The starting design was a 123-residue nanobody (VHH) directed at a thioredoxin domain-containing protein from the Parcubacteria group. It sat across a target strand and a neighbouring helix, mainly through CDR2 and CDR3. All structures and binding outcomes here were computed, not measured. Residues are numbered sequentially along each chain, not by an antibody scheme.

Target sequence: MTIMKIIKFTALWCADCIVMRKTWVEISETFPQLEIEEYDFDEHEDVLKNYDVKKVPLTIFLDAEGNEVLRLEGMQNKKDLMEIIEQNLK

Starting nanobody: QVQLQESGGGLVQAGGSLRVSCAASGRTSSIRTVAWFRQAPGKEREFLAAMILKDVKTYGDSVRGRFTISRDYAKNSVDLQLDGLRPEDTAVYYCAAELPVLIRFREELFSYWGQGTQVTVSS

Folding the sequences together gives this model.
């Protein structure tokens, strides 16, 4: 089973989100076939409700059919996050 | 060889809390996925939470917000804090482990299982 898309939720007041910015740049450069969407916690009420977003940072992995396969709350270690992506990206 | 042992189950009143622990022994350095499941009488085994690699955590929909998975490095255990317990949480709670990183948490994907610890929530 493969990951095809990541949806991430962030906010300007979210310190952990800011710390992770370089991690997401590196991910996008390392995995160019991976689609990464970002939504601001304060601006996208319908999307937040659809994914039941309670706090940020939040990272959601979707398969090719758009189904949620993995949901990661809070700050993530770069090495672990990249390893999960590498092992599950087609 | 990996061996898992659950502990911390018991009887608790509705609204209460319990902490269940999964201690691993044997060749534990190769374990990259640890998960908690539960099984109530007459029901299928249900995924609750997983710890992937060092500190990547994910939860099943039914327990998100009530249960918290954590790692105790001193005890080499993966713990599940059960808060806001209800009678329907009554079940045997199982620890499972697998060597590769998993992102789908179906019981058939896990090779190593503990014997389970009973959690009983009274009304």
């Amino acid at each position: 089973m493969t990951i095809m898309k990541i949806i991430k939720f962030t906010a300007l007041w979210c310190a952990d989100c800011i710390v992770m910015r370089k991690t997401w740049v590196e991910i996008s450069e390392t995995f160019p076939q991976l689609e990464i969407e970002e939504y601001d916690f304060d601006e996208h009420e319908d999307v937040l409700k659809n994914y039941d977003v309670k706090k940020v940072p939040l990272t959601i992995f979707l398969d090719a059919e758009g189904n949620e396969v993995l949901r990661l709350e809070g700050m993530q270690n770069k090495k672990d996050l990249m390893e999960i992506i590498e092992q599950n990206l087609k | 060889q990996v061996q898992l042992q659950e502990s911390g189950g018991g009887l608790v009143q509705a609204g209460g809390s319990l902490r269940v622990s999964c201690a691993a022994s044997g060749r534990t350095s190769s374990i990259r996925t640890v998960a908690w499941f539960r099984q109530a009488p007459g029901k299928e085994r249900e995924f609750l939470a997983a710890m992937i690699l060092k500190d990547v955590k994910t939860y099943g929909d039914s327990v998100r917000g009530r249960f918290t998975i954590s790692r105790d490095y001193a005890k080499n255990s993966v713990d599940l804090q059960l808060d806001g317990l209800r009678p329907e949480d009554t079940a045997v709670y199982y620890c499972a482990a697998e060597l590769p990183v998993l992102i789908r948490f179906r019981e058939e994907l896990f090779s190593y299982w503990g014997q389970g610890t009973q959690v009983t929530v009274s009304s």

On the target's helix, CDR2 residues Ile52, Leu53 and Val56 gathered around Ile84, CDR1's Arg32 formed a salt bridge with Glu83, and CDR3's Val101 lay against Gln87. On the strand, the binder's Thr58, Ile103 and Phe105 all met target Leu70, while its Arg104 reached a nearby loop. Each trial was built on, and compared with, the parent, meaning the best design up to that point. Changes always refer to binder residues.

In trial 1, Leu53Pro+Arg104Asp came out far behind in the prediction. Leu53 had rested on the target's Asp80, Glu83 and Ile84, while Arg104 had touched Met1 and Val69 and paired with Asp63. The variant could not be placed reliably. Proline restricts the backbone, and aspartate would bring a like charge toward Asp63, so either change could have been responsible.

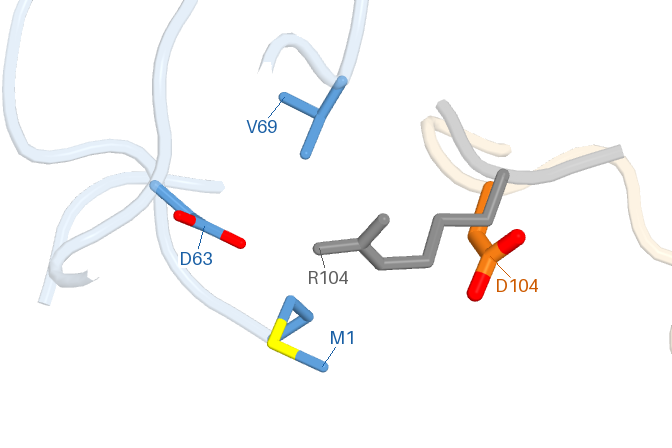
Arg104Asp laid onto the parent's pose near Met1, Asp63 and Val69, with the old side chain gray, the new one orange and target residues blue. Each close-up shows one of several predicted models, with close polar atoms joined by dashes; the description keeps to bonds found in a majority of the models.

Trial 2, Phe105Leu, left predicted binding about the same, and the parent was kept. The phenylalanine had packed against target Leu70, which the leucine only brushed. A smaller hydrophobic side chain apparently served about as well as the ring.

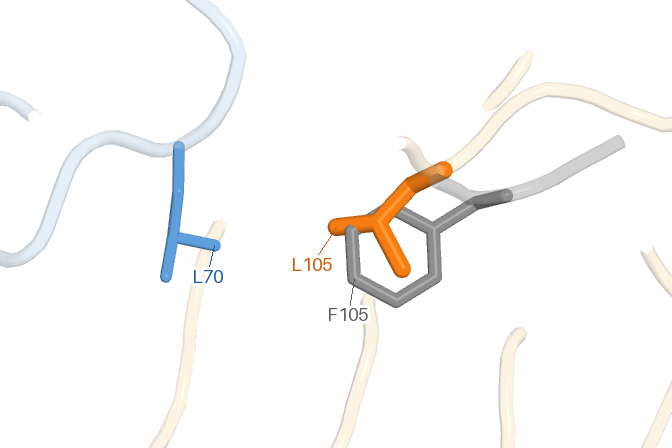
Phe105Leu beside target Leu70.

Leu53Ser+Lys57Trp, in trial 3, was predicted to bind more weakly. Serine offered little to replace leucine's contact with the helix, and tryptophan added bulk where Lys57 had only grazed target Arg71, Leu72 and Glu73. No dependable pose emerged, and the two effects could not be separated.

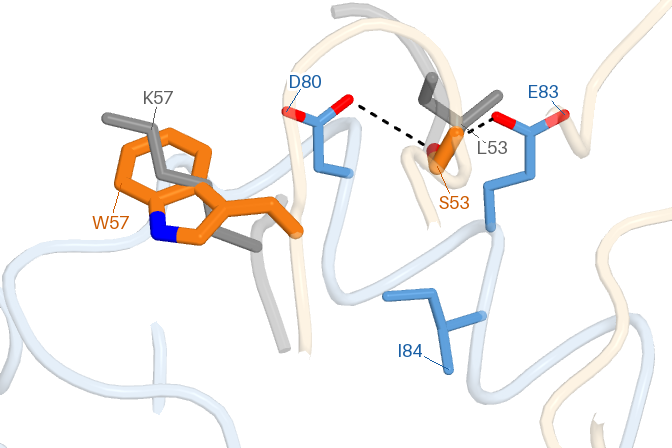
Leu53Ser+Lys57Trp with target Asp80, Glu83 and Ile84.

Trial 4 tested Thr58Leu, which was expected to hurt. Thr58 had both packed on target Leu70 and hydrogen-bonded to the backbone of Arg71. Leucine is larger and has no hydroxyl to offer an exposed strand backbone, which may explain why the variant's placement was uncertain.

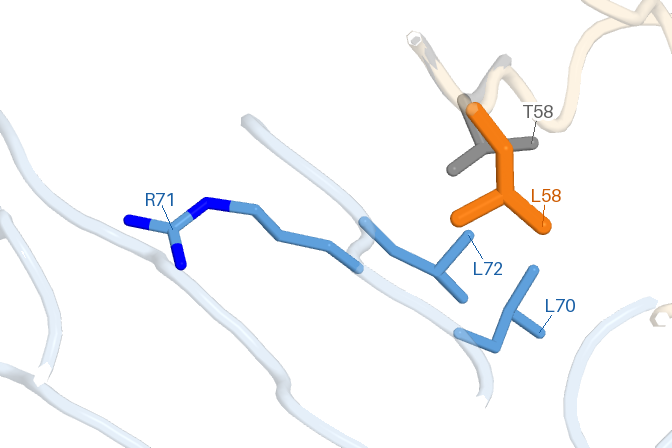
Thr58Leu laid onto the parent's pose beside target Leu70, Arg71 and Leu72.

With Asp55Glu+Arg104Gln, trial 5 came out about level in the prediction and was not carried forward. Glu55, like the aspartate before it, hardly reached target Asp80. Gln104 made no lasting contact, giving up the salt bridge to Asp63 and the packing on Met1 and Val69. Those interactions seemed dispensable, at least in this combination.

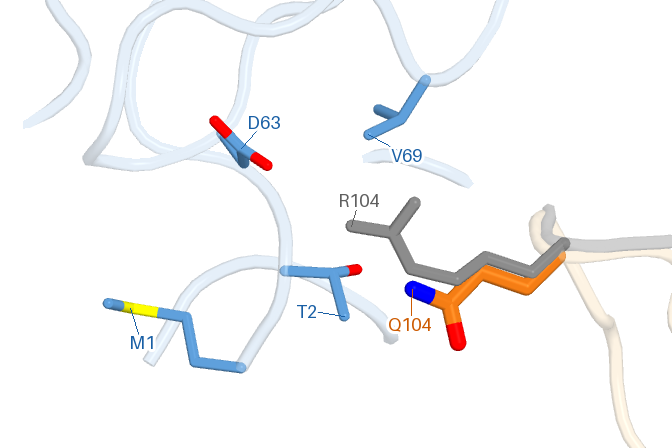
Arg104Gln near target Met1, Asp63 and Val69.

Phe105Gly, in trial 6, was predicted to diminish binding sharply, and the model found no convincing pose. Glycine removed the side chain that had met target Leu70 and made the backbone more flexible. Since leucine had been tolerated despite scant contact, some hydrophobic bulk here may have supported CDR3's shape as well as the interface.

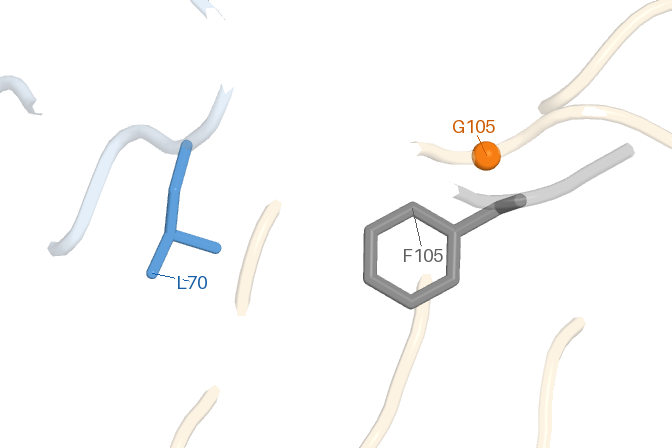
Phe105Gly beside target Leu70.

In trial 7, Val56Phe was predicted to bind much more weakly. Val56 had nestled among the target's Leu72, Asp80 and Ile84, between strand and helix. The variant had no reliable placement, suggesting that this space could not take an aromatic ring.

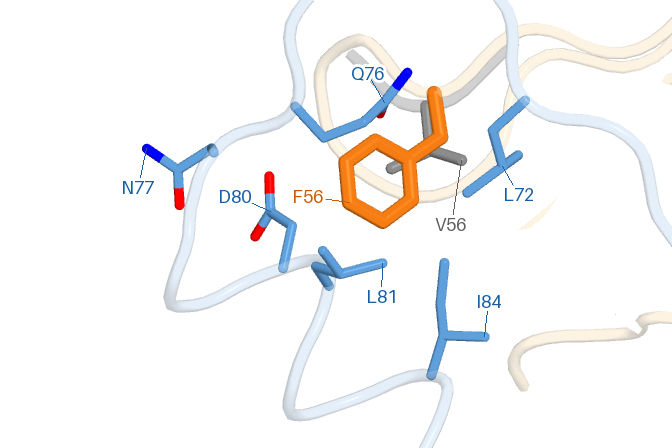
Val56Phe among target residues including Leu72, Asp80 and Ile84.

Trial 8, Leu53Lys, fell far behind in the prediction. A positive charge might have seemed suited to target Asp80 and Glu83, but no trustworthy pose resulted. Leucine had lain against those side chains and Ile84, and its branched, nonpolar shape probably counted for more than an opportunity to pair charges.

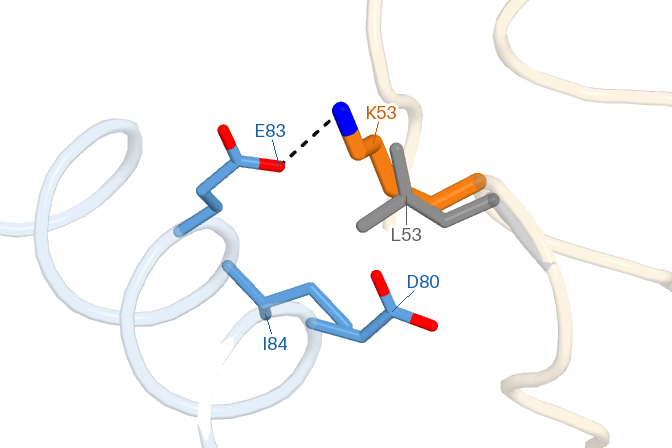
Leu53Lys near target Asp80, Glu83 and Ile84.

Asp55Arg, in trial 9, was predicted to boost binding and became the new parent. The aspartate had sat at the fringe of target Asp80, a like charge, whereas arginine formed a salt bridge with it. Binder Ile52 and Leu53 both stopped packing on Ile84, a loss the new pairing apparently outweighed. Glutamate had made no such bridge in trial 5, consistent with charge mattering more than added length alone.

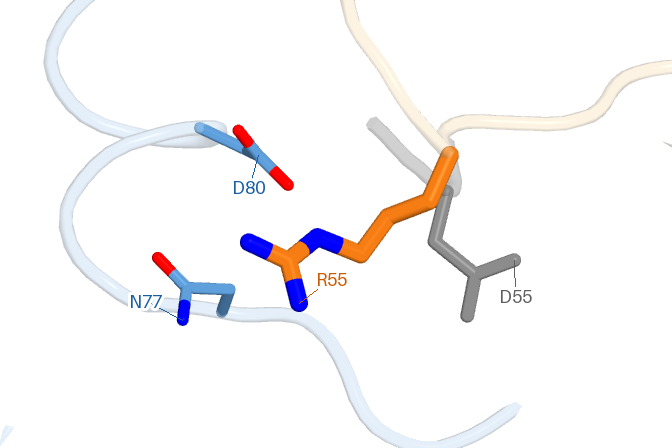
Asp55Arg with target Asn77 and Asp80.

Trial 10 introduced Val56Ile, which was expected to hurt considerably. Isoleucine adds just one carbon and remains hydrophobic, yet the variant could not be positioned with confidence. Together with the phenylalanine result, this suggested that valine already filled the room between target Leu72, Asp80 and Ile84.

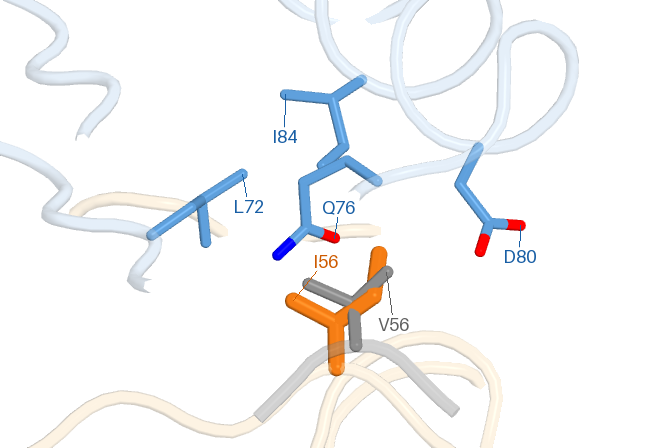
Val56Ile among target Leu72, Gln76, Asp80 and Ile84.

For Leu53Gln, in trial 11, predicted binding was much weaker. In this parent Leu53 packed on target Asp80 and Glu83, and the glutamine variant gave no settled pose. As with lysine, a flexible side chain with a polar tip seemed a poor substitute, even beside acidic residues.

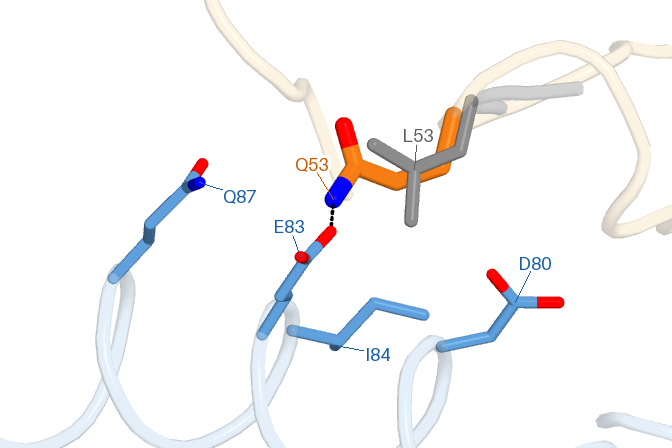
Leu53Gln near target Asp80, Glu83, Ile84 and Gln87.

In trial 12, Leu53Gly came out behind in the prediction. Gly53 kept no regular contact with the target, but other binder residues gained packing: Ile52 on Leu70, Arg55 on Asp80 and Val101 on Glu83. That adjustment may have partly compensated, which would fit the loss being milder than with lysine or glutamine.

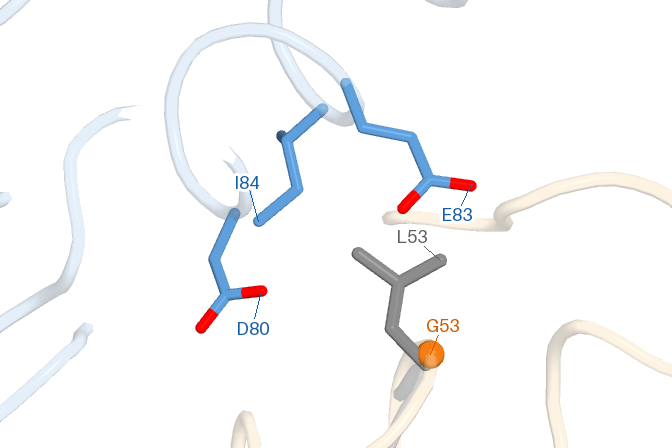
Leu53Gly near target Asp80, Glu83 and Ile84.

Arg32Tyr+Val56Tyr, in trial 13, was predicted to diminish binding greatly, leaving the pose unresolved. Tyr32 could not reproduce arginine's salt bridge to target Glu83, and Tyr56 put a ring where valine had fitted against Leu72, Asp80 and Ile84. Crowding at position 56 would match the earlier trials, though neither change was tested alone.

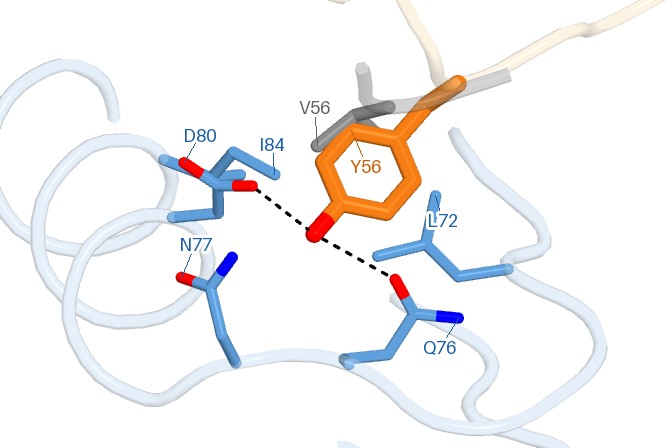
Val56Tyr among target residues including Leu72, Asp80 and Ile84.

Trial 14, Val101Trp, was expected to hurt badly. The parent's valine lay against Ile84 and Gln87 on the target's helix, and the variant lacked a credible pose. Tryptophan was probably too large to let CDR3 approach the helix as closely.

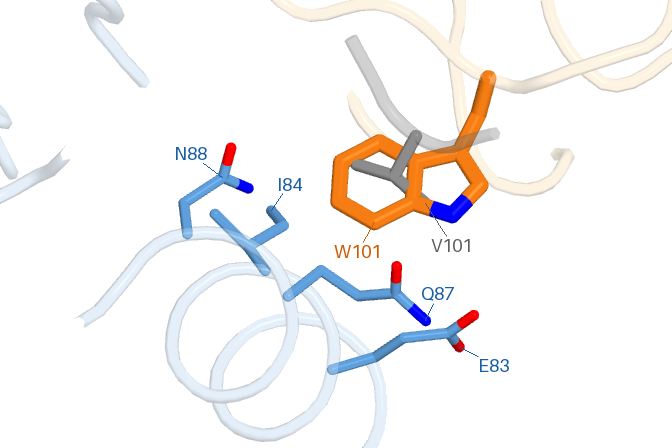
Val101Trp near target Glu83, Ile84, Gln87 and Asn88.

The pair Ile52Val+Ile103Phe came out far behind in the prediction in trial 15. Ile52 had been only lightly touching target Leu70, but Ile103 had been surrounded by Ile3, Val69, Leu70 and Asn88. The variant could not be located reliably on the target. A rigid ring may have overfilled Ile103's site, although shortening residue 52 could also have contributed.

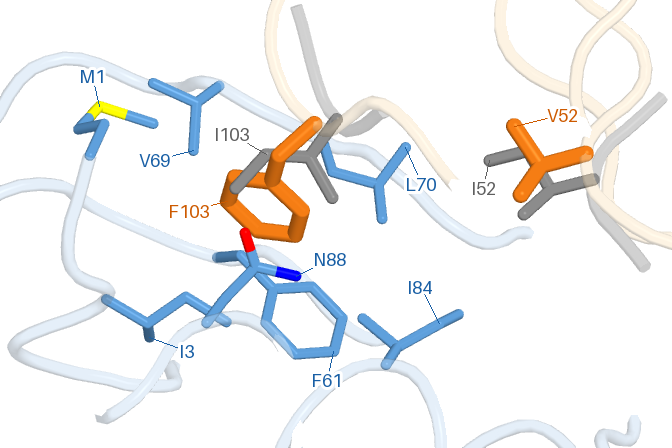
Ile52Val+Ile103Phe with target residues including Ile3, Val69, Leu70, Ile84 and Asn88.

Thr58Ile, in trial 16, was predicted to bind far more weakly, with no secure placement. Isoleucine keeps threonine's branching next to the backbone but is larger and lacks the hydroxyl. As with leucine, extra nonpolar surface near target Leu70 apparently could not replace a small residue that hydrogen-bonded to Arg71's backbone.

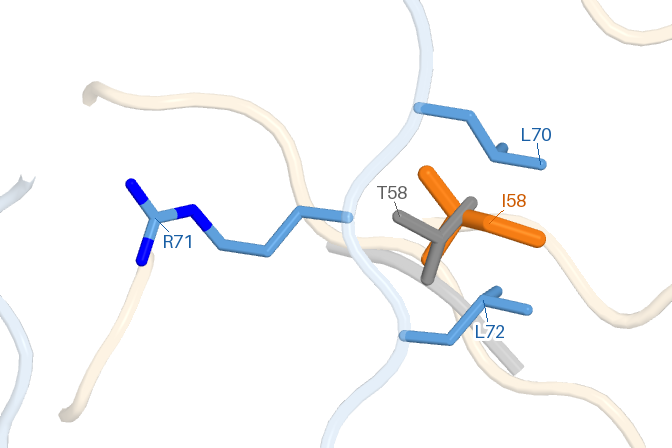
Thr58Ile beside target Leu70, Arg71 and Leu72.

Trial 17 combined Lys57Val+Arg104Ser and was predicted to diminish binding. Val57 skimmed target Arg71 and Leu72 much as lysine had. Ser104 still touched Met1 but lost Val69 and the salt bridge to Asp63. Because trial 5 had shed those same contacts with little net effect, they did not clearly explain the decline, and Val57 may have played a part.

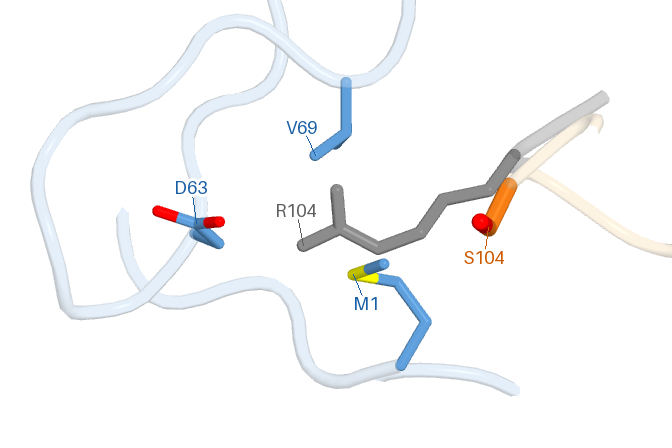
Arg104Ser near target Met1, Asp63 and Val69.

In trial 18, Pro100Gly+Ser111Ala came out far ahead in the prediction and became the parent. Neither CDR3 position held a steady contact with the target before or after. Elsewhere in the binder, however, Ile52 now packed on target Leu70 and Ile84, and Val101 gained a backbone hydrogen bond to Asn88. Replacing rigid proline with glycine may have let the adjacent Val101 settle against the helix, but the benefit could be assigned only to the pair.

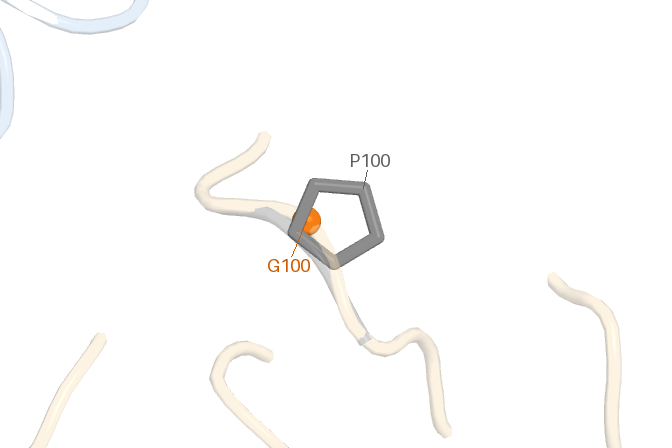
Pro100Gly, with no target residue close enough to be drawn.

Ile52Asn, in trial 19, was expected to hurt severely. Ile52 now spanned the target's Leu70 and Ile84, and the variant yielded no firm pose. A polar amide probably suited those two hydrophobic side chains poorly, since it would be shielded from water without a good hydrogen-bond partner.

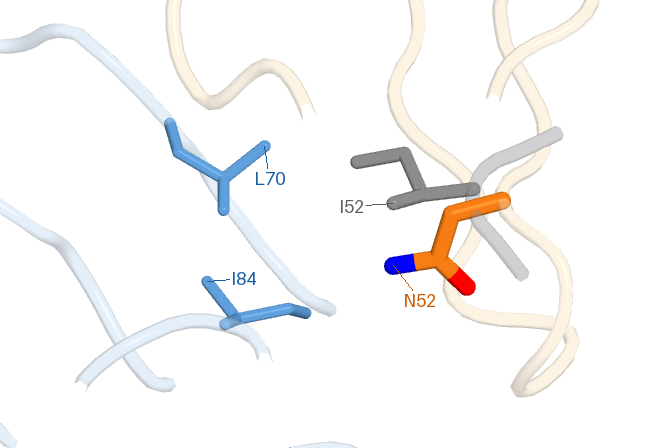
Ile52Asn laid onto the parent's pose beside target Leu70 and Ile84.

The best design overall came from trial 18 and carried Asp55Arg+Pro100Gly+Ser111Ala. It was predicted to bind much more tightly than the starting design, and its modelled interface was of moderate confidence.

Final nanobody: QVQLQESGGGLVQAGGSLRVSCAASGRTSSIRTVAWFRQAPGKEREFLAAMILKRVKTYGDSVRGRFTISRDYAKNSVDLQLDGLRPEDTAVYYCAAELGVLIRFREELFAYWGQGTQVTVSS

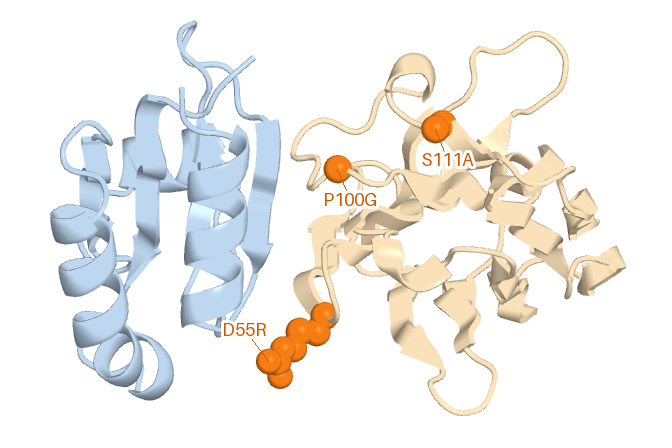
The final complex, with the target pale blue, the binder pale orange and the side chains that differ from the start as orange spheres.

Taken together, the predictions favored a close-fitting hydrophobic cover over the target's Leu70, Leu72 and Ile84. In the binder this meant isoleucine at 52, leucine at 53 against the helix, nothing larger than valine at 56, a compact valine at 101, and phenylalanine or leucine at 105. Ile103 filled the site formed by target Ile3, Val69, Leu70 and Asn88, although it was varied only alongside another change.

Around that core, the predictions favored threonine at binder position 58, hydrogen-bonded to the backbone of target Arg71, and arginine at 55, paired with Asp80. They also favored Gly100 with Ala111, a combination that accompanied Val101's backbone hydrogen bond to Asn88. Support for the other charged contacts was thinner: binder Arg104's bridge to Asp63 could be lost in one combination, and framework Arg64, which paired with target Glu73 while lying near the like-charged Arg71, was never varied. The changes to avoid, by these predictions, were added bulk at 56 or 101, polar or charged replacements at 52 or 53, larger nonpolar residues at 58, and glycine at 53 or 105.